# Side-chain substitutions in a minibinder against a DUF3284 protein

The target is a DUF3284 domain-containing protein from Erysipelotrichaceae, and the sequence used may represent just one domain.

Target sequence: MTLEKFDNSEYIQVSELLNVSSKTFFDEIVRSILGDIQRQTNRKMHASQLKSGLTYKKKISGRSSKNAEVIIKILECVPSKIYSASFTSEIDITTVTYEIEEKEENKICVTYTETFKLLSGKKLRSQSKLHKMYLHKKSEKKSRKLLKHIEEYILMNQNKE

The binder is a minibinder of 63 residues.

Starting sequence: DDDDDEMDFFLRRLLYSSFFFVAYFVEKGGGNSDEAARVLYFLYMFFDDPDELEDFLRFFFDR

The target site combines helices, strands and loops. It presents nonpolar residues such as Val70, Phe87 and Leu146, acidic ones such as Asp92 and Glu114, and a basic stretch containing Lys138, Lys142 and Lys145.

Nothing here is measured: all structures and effects on binding come from computation. A script chooses the substitutions and applies them to the best design so far. Substituted residues always belong to the binder.

## 1. Ser17Lys

Ser17Lys, in the first helix, is predicted to enhance affinity relative to the starting design. The start has no reliable binding pose, whereas Lys17 forms a salt bridge with target Glu114, hydrogen-bonds to Ser139 and lies against Tyr112, Lys142 and Ser143. Lysine plausibly anchors the helix by reaching a charge that serine cannot. The substitution is carried forward.

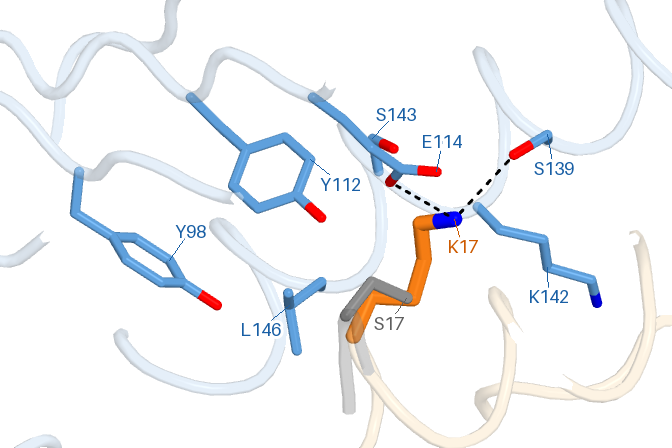
Ser17Lys near target Tyr112, Glu114 and Ser139, with the old side chain gray, the new one orange and target residues blue. Only one of the repeated predictions is pictured each time, with dashes for its possible hydrogen bonds; a bond that most other predictions lack is treated as absent in the text.

## 2. Asp5Ile, Val26Phe, Asp48Ala and Phe60Thr

This variant is modelled as roughly affinity-preserving and is not adopted. Position 5 gives up its salt bridge and hydrogen bond to target Arg125, position 48 its salt bridges to Lys142 and Lys145, and position 60 its contact with Ile60. Phe26 meets target Arg39, as valine did. The lost contacts may be dispensable, or offset by new ones from binder Asp4 and Asp8 to the target loop around Arg63.

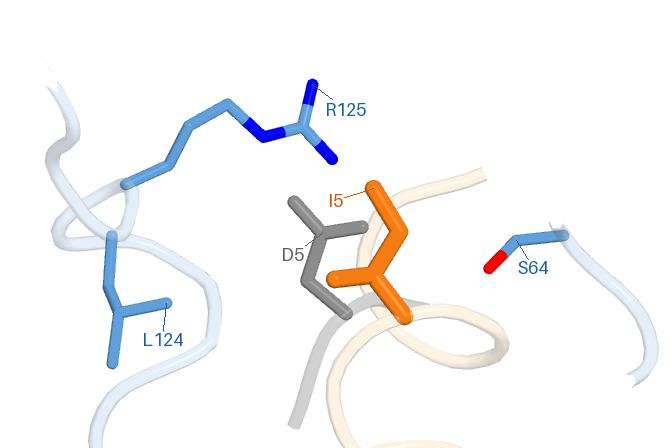
Asp5Ile with target Ser64, Leu124 and Arg125.

## 3. Asp5Glu

Set against the best design so far, Asp5Glu has about equivalent predicted binding. The longer acid, early in the first helix, retains the contact with target Leu124 and the salt bridge to Arg125, but not the hydrogen bond to its backbone. Conserving the charge seems to change little, and Asp5 stays.

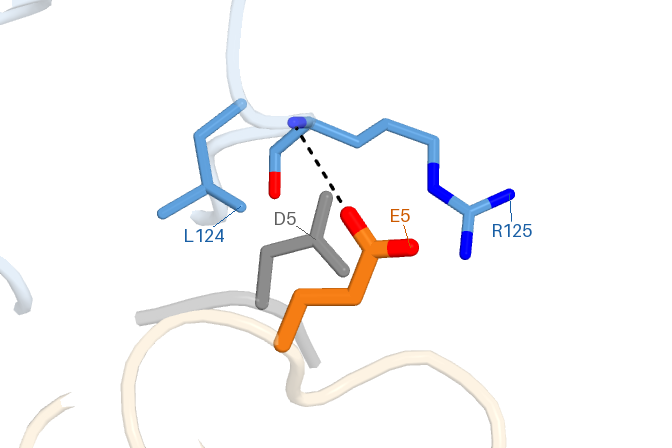
Asp5Glu with target Leu124 and Arg125.

## 4. Phe10Tyr

For Phe10Tyr, the computed comparison shows little difference in binding. Either ring rests on target Leu135, Lys138 and Ser139, and the added hydroxyl finds no hydrogen-bond partner on the target. The best design so far is unchanged.

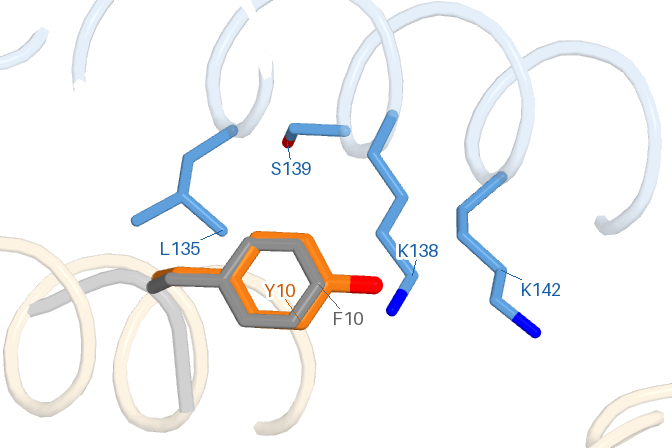
Phe10Tyr with target Leu135, Lys138 and Ser139.

## 5. Phe10Tyr, Phe20Pro, Arg58Lys and Phe59Asn

Bearing these substitutions, the binder is expected to bind more strongly, and all four are kept. Tyr10 retains its partners. Phe20 lay against target Glu28, Ser32, Ile150 and Tyr153, while the compact Pro20 fits against Ser32, Ile33 and Asp36. In the third helix, Lys58 only grazes the target, and position 59 shifts from target Gly62 and Arg63 to Ile60 and Ser61, gaining a hydrogen bond to the Ser61 backbone.

Since Phe10Tyr alone was neutral, the changes at 20 and 59 are plausible contributors, but neither is isolated.

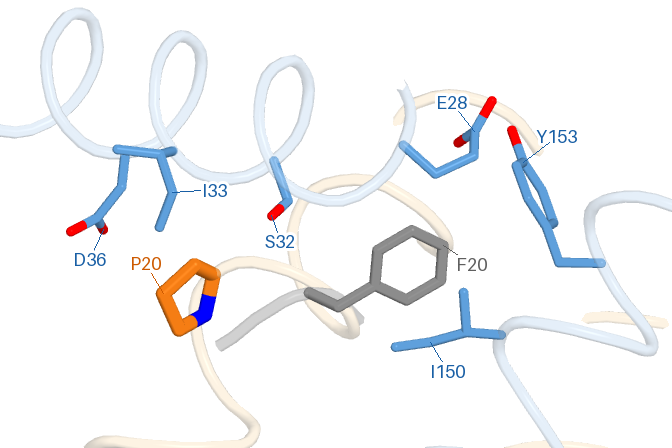
Phe20Pro with target Ser32, Ile33, Asp36 and Tyr153.

## 6. Phe42Met

Phe42Met, in the second helix, greatly weakens predicted binding and is discarded. Phe42 rests against target His149, and with methionine no dependable pose remains. A flexible chain may be a poor replacement for a flat ring, either against the histidine or within the binder's own fold.

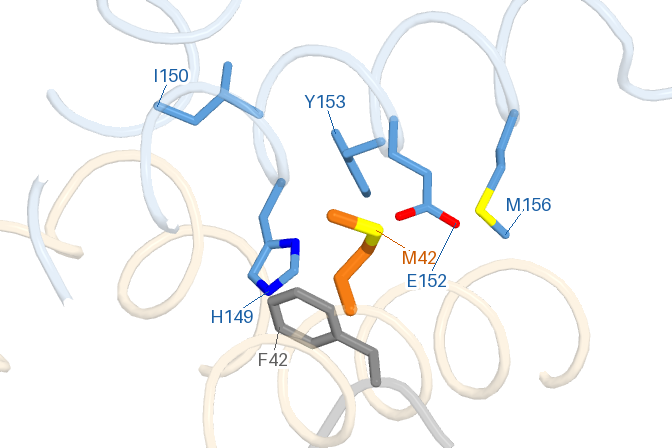
Phe42Met with target His149, Ile150 and Tyr153.

## 7. Tyr16Leu

Tyr16Leu is predicted to enhance affinity greatly over the best design so far, and it is carried forward. Tyrosine contacted target Ile60, Val70, Phe87 and Thr94, whereas leucine keeps only Val70 and Phe87. Meanwhile binder Glu6 gains a salt bridge to target Lys132, Phe9 reaches Asp92 and Arg12 reaches Ile60, although Lys17 and Phe19 lose some packing. A smaller, wholly nonpolar side chain probably suits this hydrophobic patch and lets the first helix settle better.

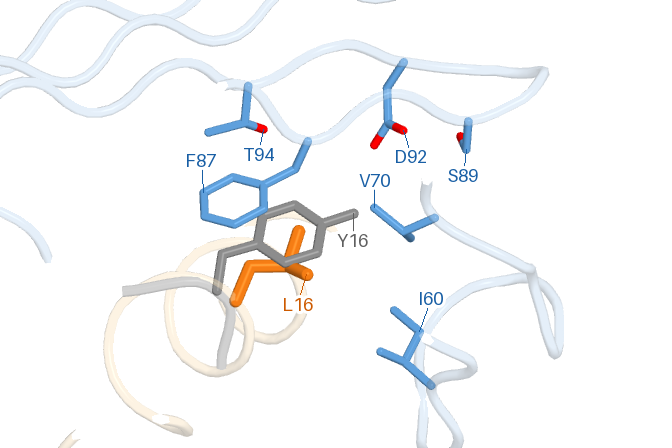
Tyr16Leu with target Ile60, Val70, Phe87 and Thr94.

## 8. Arg63Gln

The Arg63Gln variant is modelled as essentially affinity-preserving. Neither side chain at the binder's C-terminus makes lasting contact with the target, which presumably explains why the charge matters little. Arginine is retained.

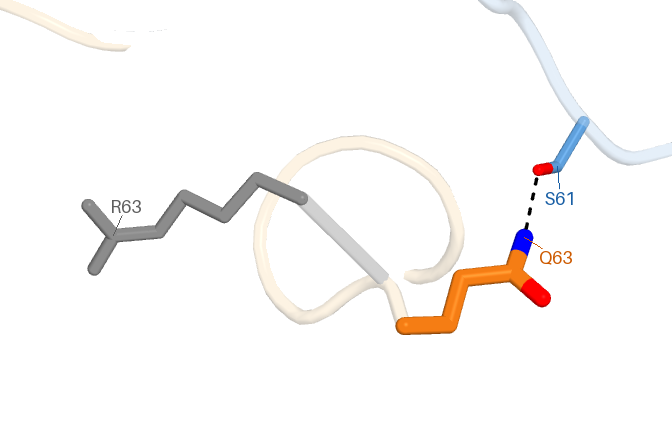
Arg63Gln near target Ser61, with the old binder laid onto the new pose.

## 9. Phe21Tyr, Phe25Leu, Phe47Tyr and Lys58Leu

Against the best design so far, this combination is judged far worse in predicted binding and is dropped. Its pose cannot be assigned reliably. Phe21 had nestled among target Ile29, Ser32, Tyr98, Leu146 and Ile150, and Phe25 against His149 and Tyr153, while binder Phe47 and Lys58 were peripheral. A hydroxyl in the largely nonpolar pocket at 21, or the missing ring at 25, could be responsible, but the effects cannot be separated.

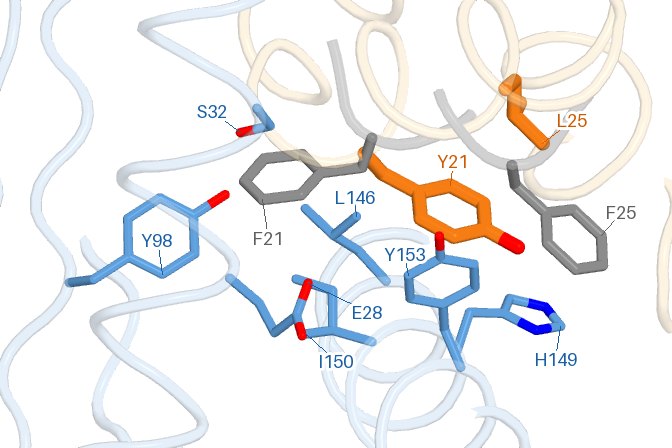
Phe21Tyr and Phe25Leu with target Tyr98, Leu146, His149, Ile150 and Tyr153.

## 10. Phe42Tyr

For Phe42Tyr, the computed comparison shows a large loss of binding, so Phe42 stays. The pose that placed the ring on target His149 gives way to an uncertain one. Aromaticity is thus insufficient; together with methionine, tyrosine suggests a position sensitive to exact shape and perhaps polarity.

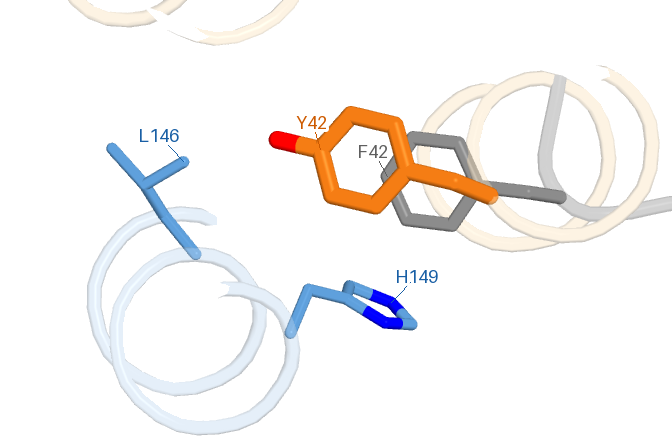
Phe42Tyr with target Leu146 and His149.

## 11. Glu52Tyr

With Glu52Tyr in its third helix, the binder is expected to bind far less strongly, and the change is rejected. Glu52 forms salt bridges with target Lys138 and Lys142, and the variant has no well-defined pose. An acid suits these lysines, although tyrosine's bulk may matter as much as the lost charge.

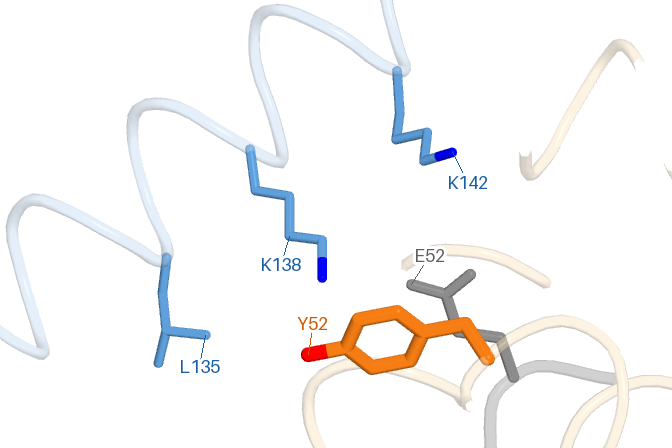
Glu52Tyr with target Leu135, Lys138 and Lys142.

## 12. Asp5Asn

Asp5Asn leaves predicted binding much as it is and is not kept. Aspartate lies on target Leu124 and Arg125 and hydrogen-bonds to the Arg125 backbone, while asparagine merely brushes these residues and Arg63. Binder Glu6 gains a hydrogen bond to target Ser126. As in designs 2 and 3, position 5 appears tolerant.

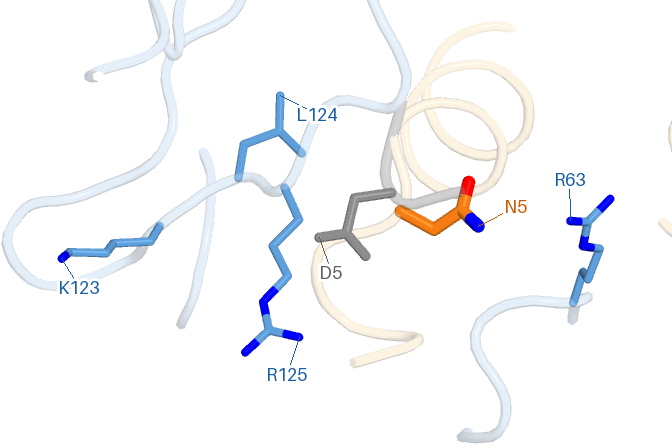
Asp5Asn with target Arg63, Leu124 and Arg125.

## 13. Phe42Trp

Phe42Trp is predicted to reduce affinity relative to the best design so far, though less severely than methionine or tyrosine did. Tryptophan still meets target His149, but binder Phe25 loses that contact and Asp48 loses its salt bridge to target Lys138. The larger ring seems to preserve the packing at the expense of its neighbours. Phenylalanine is retained.

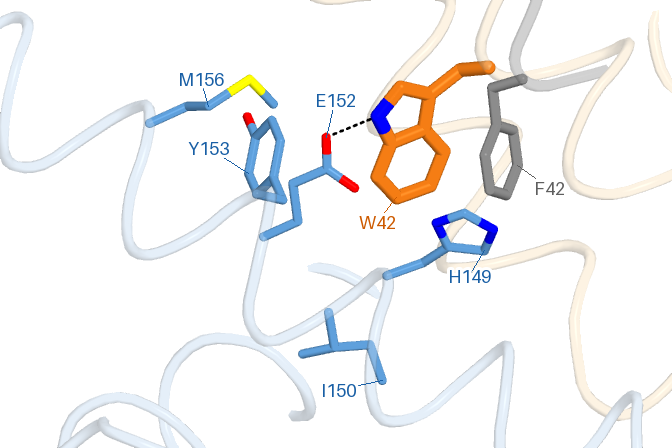
Phe42Trp with target His149, Ile150 and Tyr153.

## 14. Asp4Glu, Leu16Lys, Lys17Leu and Phe42Tyr

This variant is modelled as strongly affinity-lowering and is set aside. No reliable pose survives. Asp4 had hydrogen-bonded to target His131, Leu16 faced the nonpolar Val70 and Phe87, and Lys17 bonded to Glu114, Ser139 and Ser143. Exchanging leucine and lysine looks chemically mismatched at both positions, but Phe42Tyr alone already produces a large predicted loss, so the cost of the exchange is unknown.

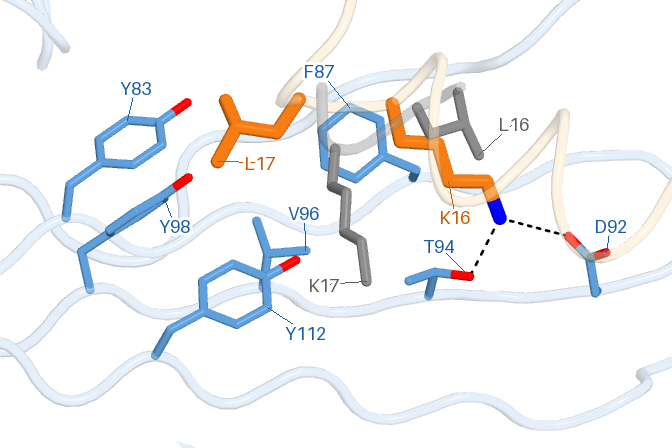
Leu16Lys and Lys17Leu with target Phe87, Thr94, Tyr98 and Tyr112.

## 15. Leu11Phe, Phe19Trp, Phe25Val and Glu35Asn

Compared with the best design so far, this combination has far worse predicted binding and is not adopted. Position 11 stays against target Arg63, while position 19 moves from Arg39 to Lys58 and hydrogen-bonds to Asp36. Val25 keeps target Tyr153 but loses His149, and the salt bridge from position 35 to Lys160 becomes a hydrogen bond. Binder Glu6 and Asp8 also lose their salt bridges to target Lys132 and Arg63. Weaker charge pairing and the missing ring at 25 may both contribute, but no substitution can be singled out.

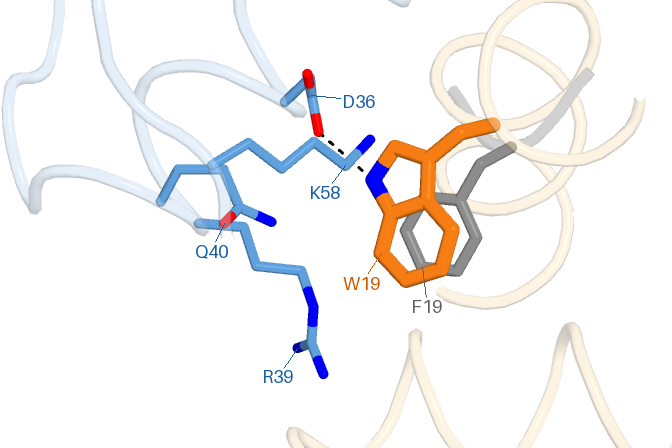
Phe19Trp with target Asp36, Arg39 and Lys58.

## 16. Pro20Tyr

For Pro20Tyr, the computed comparison shows much poorer binding, and proline stays. Pro20 sits against target Ser32, Ile33 and Asp36, whereas tyrosine leaves the pose unresolved. The ring may crowd this target helix. Earlier designs accommodated Phe20 with partly different partners, however, so the hydroxyl or the current seating of the binder may also matter.

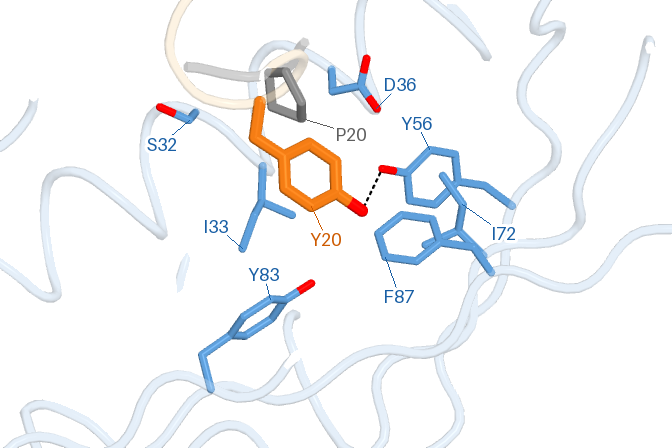
Pro20Tyr with target Ser32, Ile33, Asp36 and Phe87.

## 17. Asp4His

Bearing Asp4His, the binder is expected to bind with about unchanged strength. This N-terminal loop residue trades a hydrogen bond to target His131 for contact with Ile91 and a main-chain hydrogen bond to Arg125, while binder Glu6 loses its salt bridge to target Lys132. Gains and losses apparently balance, and Asp4 is retained.

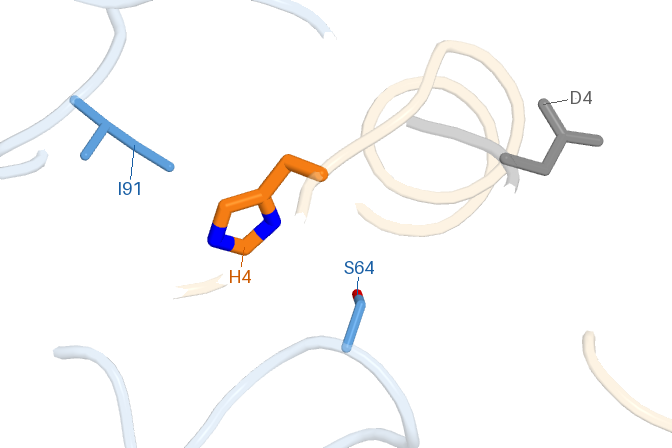
Asp4His near target Ser64 and Ile91, with the old binder laid onto the new pose.

## What the predictions favor

The best design overall is design 7, which carries Phe10Tyr, Tyr16Leu, Ser17Lys, Phe20Pro, Arg58Lys and Phe59Asn. It has a confidently modelled interface and far better predicted binding than the start.

Final sequence: DDDDDEMDFYLRRLLLKSFPFVAYFVEKGGGNSDEAARVLYFLYMFFDDPDELEDFLKNFFDR

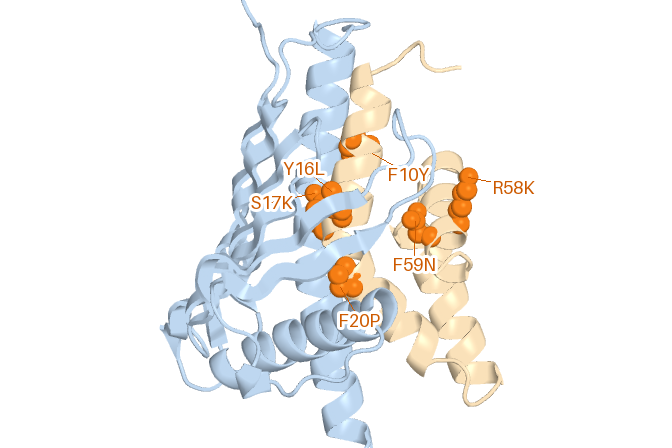
The final complex, with the target pale blue, the binder pale orange and side chains that differ from the start as orange spheres.

The binder's first helix carries most of the interface. The clearest predicted preferences are leucine over tyrosine at 16, against target Val70 and Phe87, and lysine over serine at 17, paired with Glu114. Proline is favored over tyrosine at 20. Binder Phe9, Arg12 and Arg13 extend the interface around target Asp92 and Phe116, but were never varied. Phe21 and Phe25 cover the target surface from Leu146 to Tyr153 and seem worth keeping, although they were only changed in combinations.

Beyond that helix, the predictions favor phenylalanine at 42, against target His149, and glutamate at 52, facing Lys138 and Lys142. Binder positions 4, 5, 10 and 63 tolerate the replacements tried. The substitutions to avoid are tyrosine at 20 or 52, a return to tyrosine at 16, and methionine, tyrosine or tryptophan at 42.